An exposed β-strand edge poses a particular chemical problem. Its backbone offers hydrogen bonds to almost any strand that lines up with it, so a selective partner must also fit the greasy side chains and scattered charges around it. Our target, the NUDIX-family ADP-ribose pyrophosphatase YjhB from Micrococcales, presents such an edge, and our binder is an 89-residue miniprotein. All structures and binding effects here are computed, not measured, and may be mistaken.

The target: MTHAPDHPRLSGYAVVVHDGAVLLSGLTGDERWTLPGGGVDFGEHPADAAVREAREETGLEIALGDLLGIDSLVVVAGETGEQQHAVRVLYTATVVAGELAAEADGSTDRVAWHRLDGLDRLPLVELVRTALSLAGHDVPADREGVVDAG

The starting binder: DIDYDEDALYYASYYINKNGEYLVKSSDQKEPKKLDAFDFVLNVIEKFALLSPGEFTKRENLKKFFGGAFSEEQLDELAAELRAYLAAQ

Predicted starting complex, target first:
């Protein structure tokens, strides 16, 4: 029995690059890193969601720059076969205030600046590579063998 | 220019490349398709239902959503074009 989604899950994300490093949040219970960002609350603008989630996940205040793009994905969740529809709004951003700090109890539990030239050795949510490419940064492709070896 | 997740059943991405071109790439296309600024904005607004179309006729809402992707002159033109489009519906 399949369950069709009633509405997409809307999210806003920020690409923050400074001195050759990108700001990433580490997923709780998972080795992978993702962009600061997350779900848009009822009545909230995706740009505001990106800023709010970045503050929550990283401790930093960001100012959004350019819209990089919006993507829409329909994927099939693991064993359940449930279709999930995600819409993700991507912005560039710069840090304007705050001190780096991971959230205490949330969907992420780590935050760090990661060197762009080392990302091929880091387990990443695919969104990170897509967004950095849109922002004009050359990012090495994920080395599948490296993930398997680790 | 952009590689998307091959495991998705369907995807569609609206983006602005480093040359300032407005593009759409979907899973059923071999190559990205170039859009002019108005078609880009209209497709984003209508396809993703992010806010009511009337809210986007206000240039401040366009500026907030699209950030620095458009100049102040482009924002004024897009807001006017969008108002005209919605009035014709």
């Amino acid at each position: 029995m399949t369950h069709a989604p009633d509405h997409p899950r809307l999210s806003g994300y920020a690409v923050v690059v400074h001195d050759g490093a990108v700001l990433l949040s580490g997923l709780t219970g998972d080795e992978r890193w993702t962009l600061p960002g997350g779900g848009v609350d009822f009545g909230e603008h995706p740009a505001d969601a990106a800023v709010r989630e970045a503050r929550e996940e990283t401790g930093l205040e960001i100012a959004l720059g350019d819209l990089l793009g919006i993507d829409s994905l329909v994927v099939v969740a693991g064993e359940t076969g449930e279709q999930q529809h995600a819409v993700r709004v991507l912005y560039t951003a710069t840090v304007v205030a705050g001190e780096l700090a991971a959230e205490a109890d949330g969907s992420t539990d780590r935050v760090a600046w990661h060197r762009l030239d080392g990302l091929d050795r880091l387990p990443l949510v695919e969104l990170v590579r897509t967004a950095l490419s849109l922002a004009g940064h050359d990012v090495p492709a994920d080395r599948e063998g490296v993930v398997d070896a680790g | 220019d952009i590689d998307y997740d091959e495991d998705a059943l369907y995807y569609a991405s609206y983006y602005i490349n480093k040359n300032g071109e407005y593009l759409v790439k979907s899973s059923d296309q071999k190559e990205p398709k170039k859009l002019d600024a108005f078609d880009f904005v209209l497709n984003v607004i209508e396809k993703f239902a992010l806010l009511s179309p009337g809210e986007f006729t206000k240039r401040e809402n366009l500026k907030k959503f699209f950030g620095g992707a458009f100049s102040e002159e482009q924002l004024d033109e897009l807001a006017a074009e969008l108002r005209a489009y919605l009035a014709a519906q």

The binder's first strand pairs with the target's edge from L68 to V74, while its helices and loops cover the neighboring surface. Each mutant is built on, and compared with, the best design so far, which we call the template.

Assuming the binder acquires D7N+G67I, the complex is predicted to be more stable. Loop residue G67 only grazes target G65, whereas isoleucine rests against target L64 and Y91 and forms a backbone hydrogen bond with target L67. The pose shifts, and binder G68 loses its hydrogen bond to target D66. N7, also in a loop, merely brushes target V75. The isoleucine is the likelier contributor, though it isn't tested alone. This mutant becomes the template.

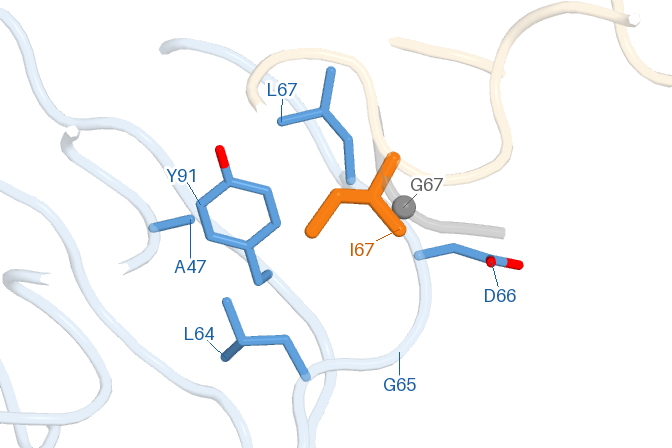
G67I, with the old side chain in gray, the new one in orange, and target residues including L64, L67 and Y91 in blue. Only one of the repeated predictions is pictured each time, with dashes for its possible hydrogen bonds; some don't hold up in repeat predictions, and the text doesn't count them.

In the F48R mutant, predicted recognition of the target is far poorer. F48, on the binder's first helix, lies against target S72 and V87, and with arginine there no convincing pose emerges. A charge is probably hard to accommodate where the ring covers nonpolar surface. F48 stays.

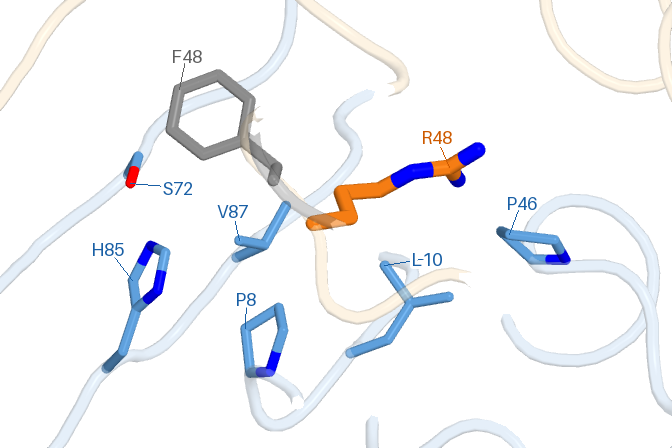
F48R laid onto the template's pose, near target S72, H85 and V87.

If Y4F+L9A+Y15F+K64A goes ahead, the template is expected to remain the better binder by far. In the opening loop, F4 loses the tyrosine's contact with target L73. On the strand, A9 keeps its backbone bond but no longer packs against target V74, V76 and Q83, while F15 still meets target L134. On the third helix, A64 gives up the salt bridge to target D48, and both it and F65 lose their packing on target H45. With so many losses, no single mutation can take the blame.

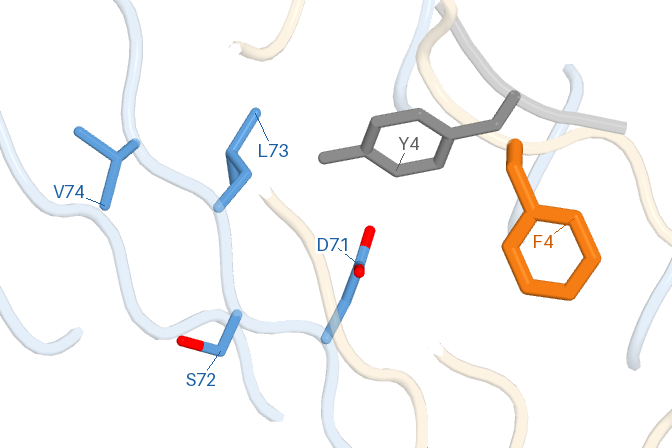
Y4F beside target D71, S72, L73 and V74.

After Y10F, the binder is expected to bind as before. This strand residue keeps its backbone hydrogen bond to target V74, and phenylalanine adds some packing there. The hydroxyl seems dispensable, but the template keeps Y10.

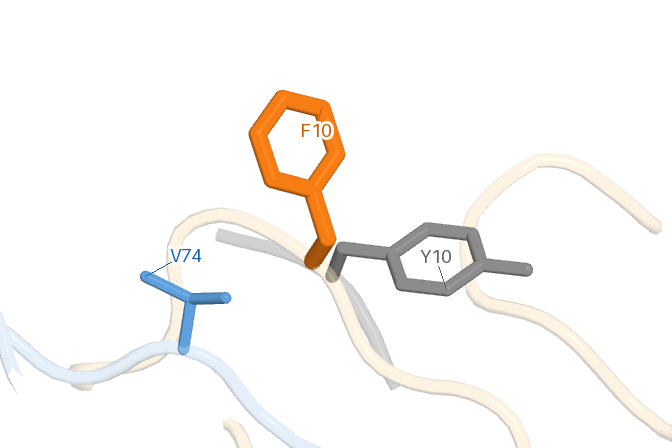
Y10F next to target V74.

With A12R, predicted binding improves over the template. Alanine and arginine make the same strand-pairing bond to target S72, and no new contact explains the gain. R12 is carried forward.

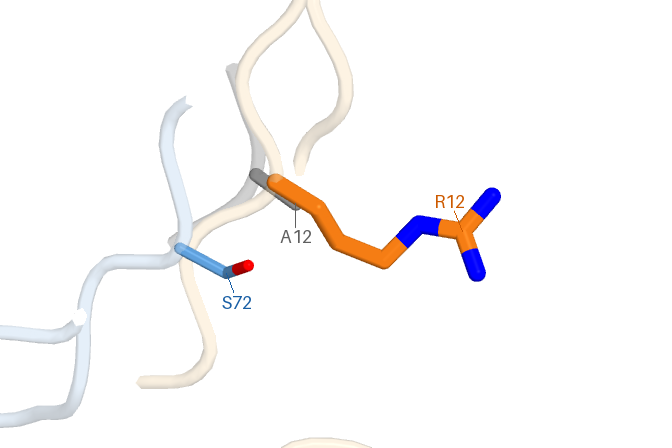
A12R next to target S72.

Assuming the binder takes on L9I, the modelled complex is about as stable as before. Isoleucine preserves the backbone bond to target V74 and the packing on target V76 and Q83, and also leans on the V74 side chain. Either branched shape appears to fit, and L9 stays.

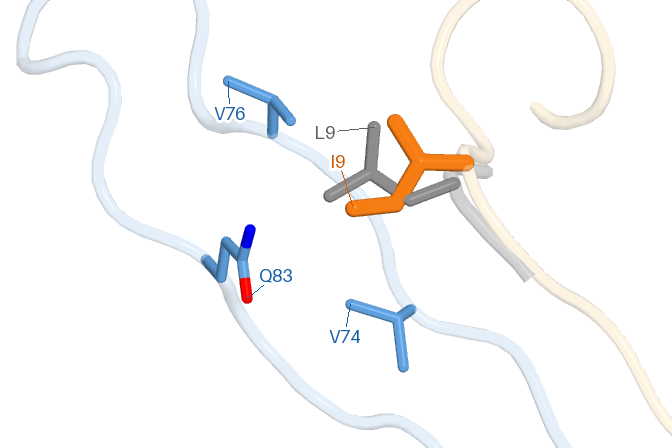
L9I among target V74, V76 and Q83.

In the I16L+K47W+K64A+I67Y mutant, computed recognition is much poorer. L16 keeps the strand's bond to target L68, and W47, on the first helix, gains contact with target S72. Y67 holds most of the isoleucine's contacts but not the one with target D66, and binder L50 leaves target L10. A64 still touches target H45 but cannot pair with target D48. That salt bridge is a recurring suspect, though the other mutations cloud the case.

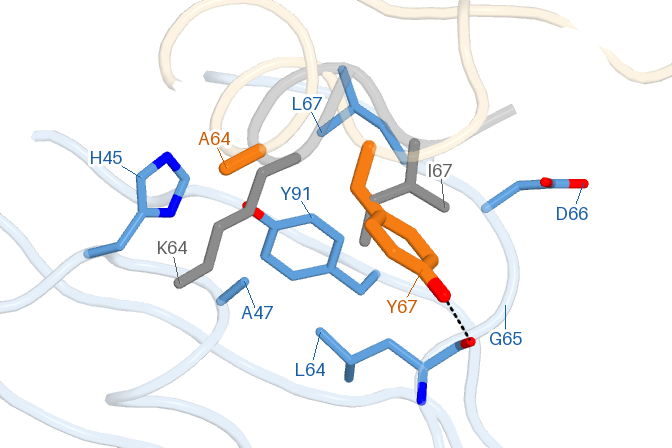
I67Y and K64A, with target H45, A47, L64, L67 and Y91.

If D1S+I16P+N17T+L50I goes ahead, the template is predicted to be outperformed. Positions 1 and 17 make no steady target contact before or after. Proline has no amide hydrogen to donate, and P16 loses the backbone bond to target L68. Meanwhile, loop residue I50 keeps target L10 and also reaches target P46, and binder K64 gains packing on target A47. The added nonpolar contact may outweigh the lost bond. All four mutations enter the template.

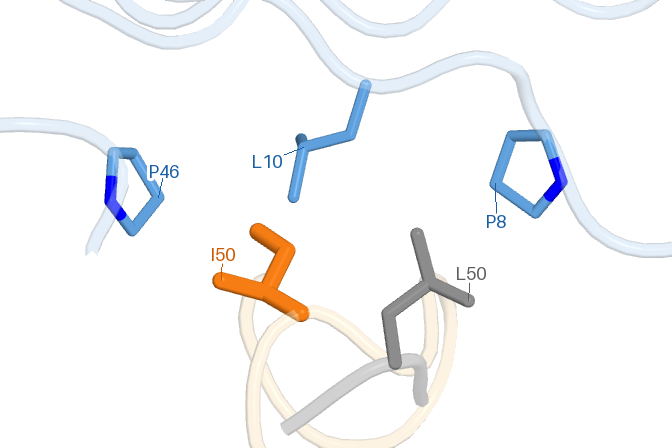
L50I near target P8, L10 and P46.

After Y15I+K64N, the binder is predicted to bind more loosely. I15 meets target L134 as the tyrosine does, and binder P16 settles against target L67. Asparagine, though, is shorter than lysine and neutral, so N64 loses the salt bridge to target D48 and only skims target H45 and A47. The contacts point to position 64, without isolating it, and both mutations are dropped.

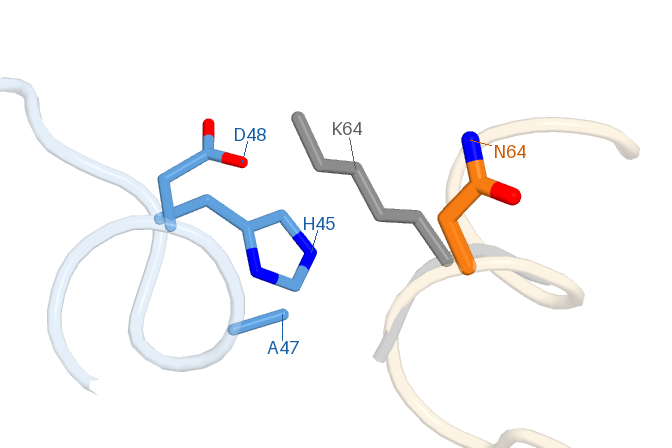
K64N beside target H45, A47 and D48.

With D5S+A49V, predicted binding holds steady. These loop positions go from faint contacts, D5 with target V125 and E126 and A49 with target H7, to no steady ones. Binder Y4 picks up target R88 and E126, to no clear benefit. The template stands.

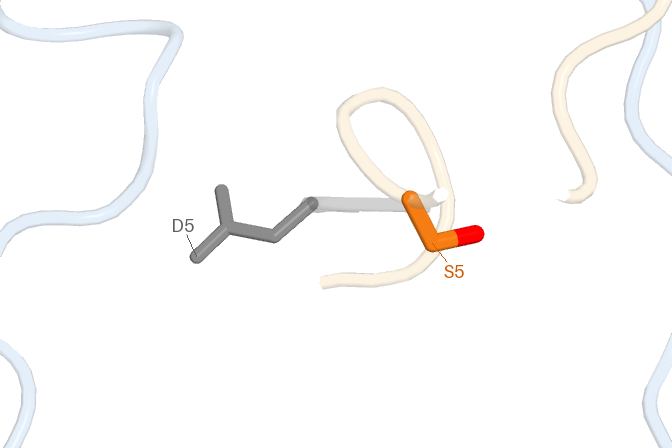
D5S, with the old binder laid onto the new pose and no target residue close enough to draw.

Assuming the binder acquires V44N+F66L, the complex is expected to be far less stable. In the template, V44 on the first helix sits on target I70, and loop residue F66 on target L67. The mutant has no reliable pose. A polar amide against isoleucine is a plausible cause, but the smaller side chain at 66 may contribute too.

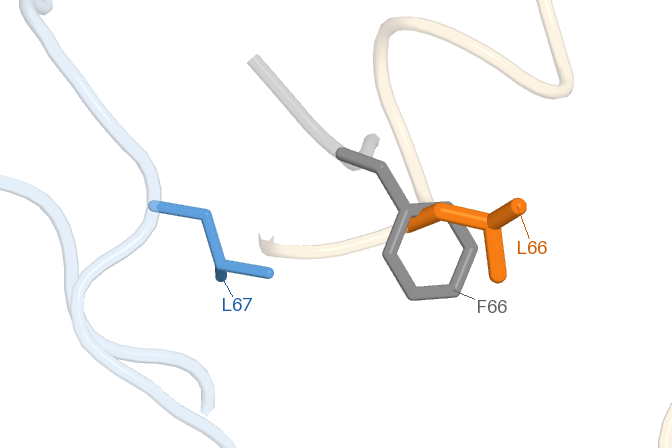
F66L laid onto the template's pose, beside target L67.

In the Y4D mutant, modelled recognition is intact. The tyrosine just brushes target R88 and E126, while aspartate forms a salt bridge with target R32. Binder I2, D3 and L51 also gain contacts, yet there is no net advantage, perhaps because ion pairs on an exposed loop compete with water. Y4 stays.

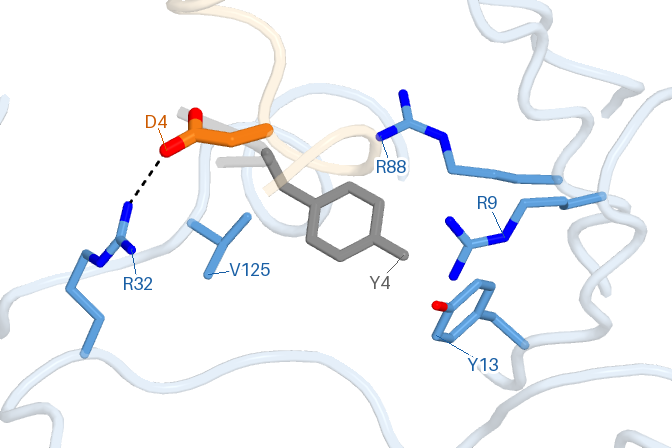
Y4D near target R32, R88 and V125.

If D5L goes ahead, the template is predicted to be matched. One glancing contact replaces another, with target L73 and E126 instead of V125 and E126. The leucine apparently finds little to bury itself against, and it is not kept.

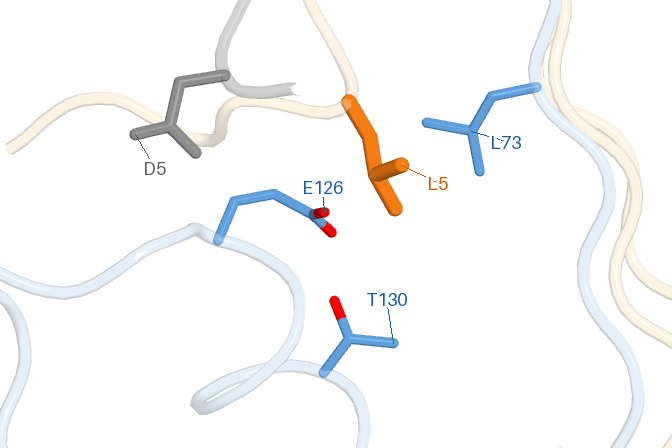
D5L, with the old binder laid onto the new pose, near target L73, E126 and T130.

After S13Y+Y14T, the binder is expected to bind much more loosely. On the strand, S13 donates a hydrogen bond to target D71. Tyrosine trades that for packing against target I70, D71, L90, T130 and L134, while T14 retains the backbone bond to target I70. The new ring may crowd the site and leave the aspartate without a partner, or losing Y14 may weaken the binder's own fold. More contact need not mean a better fit.

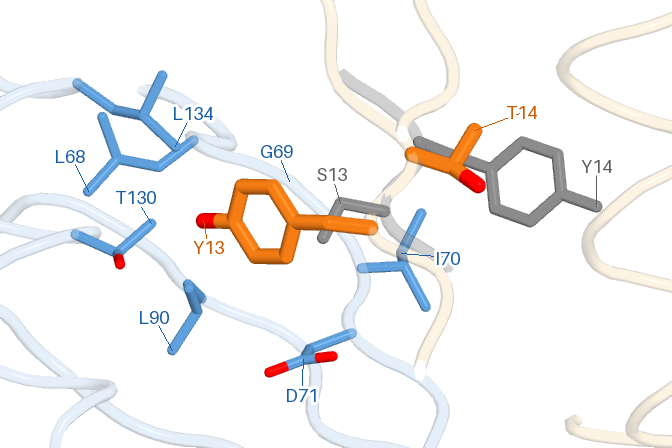
S13Y and Y14T, with target I70, D71, L90, T130 and L134.

With D3E+R12S, computed binding is about level with the template. Loop residue E3 comes just within reach of target R32, which D3 does not, and S12 keeps the backbone bond to target S72. So the earlier gain at position 12 probably doesn't require a positive charge. Neither mutation is adopted.

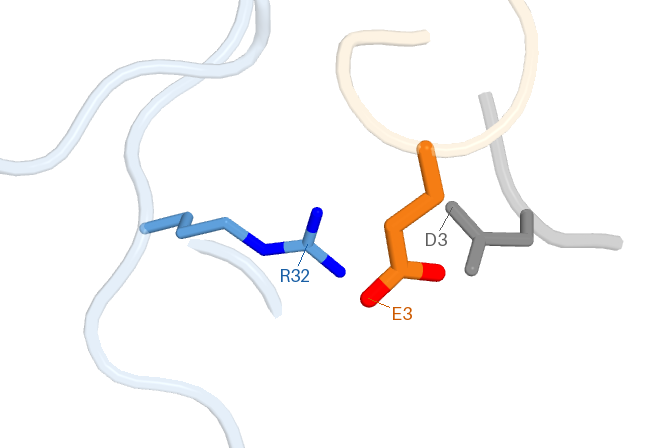
D3E, with the old binder laid onto the new pose, near target R32.

Assuming the binder takes on L9F+F66L, the complex is predicted to be less stable. F9 keeps its backbone bond and still meets target V76, but stops packing on target V74 and Q83. L66 hardly reaches target L67. New contacts from binder D5, L51 and N61 don't compensate. Swapping a branched chain for a ring at one site, and the reverse at the other, seems to spoil the fit, though the two effects can't be separated.

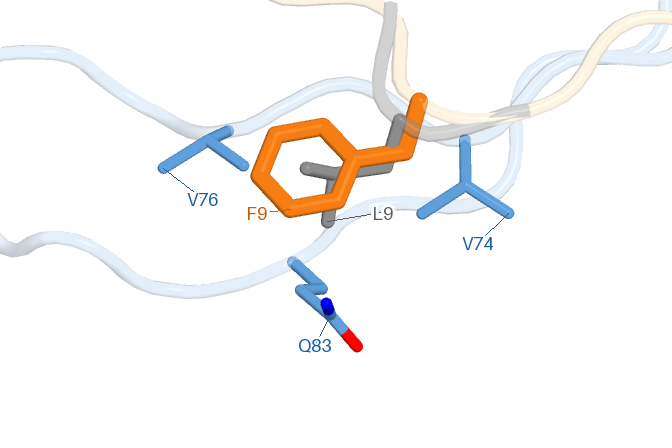
L9F among target V74, V76 and Q83.

The best design overall is the template carrying D1S+D7N+A12R+I16P+N17T+L50I+G67I, predicted to bind far better than the start.

Its sequence: SIDYDENALYYRSYYPTKNGEYLVKSSDQKEPKKLDAFDFVLNVIEKFAILSPGEFTKRENLKKFFIGAFSEEQLDELAAELRAYLAAQ

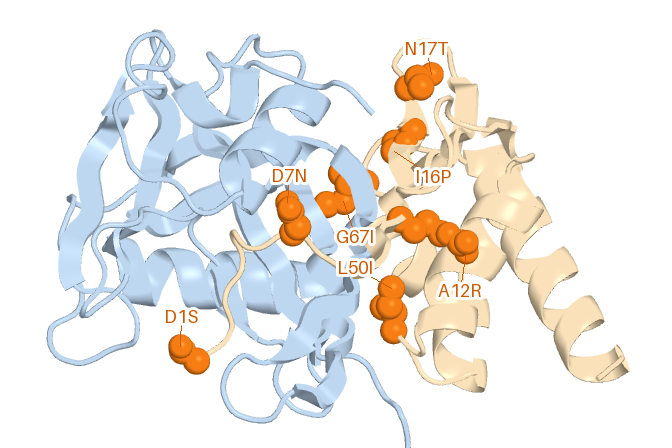
The final complex, with the target in pale blue, the binder in pale orange, and side chains that differ from the start as orange spheres.

For this target, the predictions favor a strand that pairs with I70, S72 and V74 through binder positions 9 to 14. Along it, they favor leucine or isoleucine at 9, a small hydrogen-bond donor at 13 facing target D71, and arginine or serine over alanine at 12, for reasons the contacts leave open.

Beside the strand, the favored arrangement is a nonpolar cover: binder V44, F48 and F65 over target I70, V87 and V89, I50 against target L10 and P46, F66 on target L67, and I67 against target L64 and Y91. Binder K64 supplies a positive charge for target D48, and every mutant lacking it is predicted to fare worse, though always with other mutations present.

The clearest thing to avoid is arginine at 48. Combined mutants also argue against a polar residue at 44, bulk at 13, alanine or a ring at 9, and a smaller side chain at 66. The loop at binder positions 3 to 5 tolerates several changes, but extra contacts there bring no predicted gain.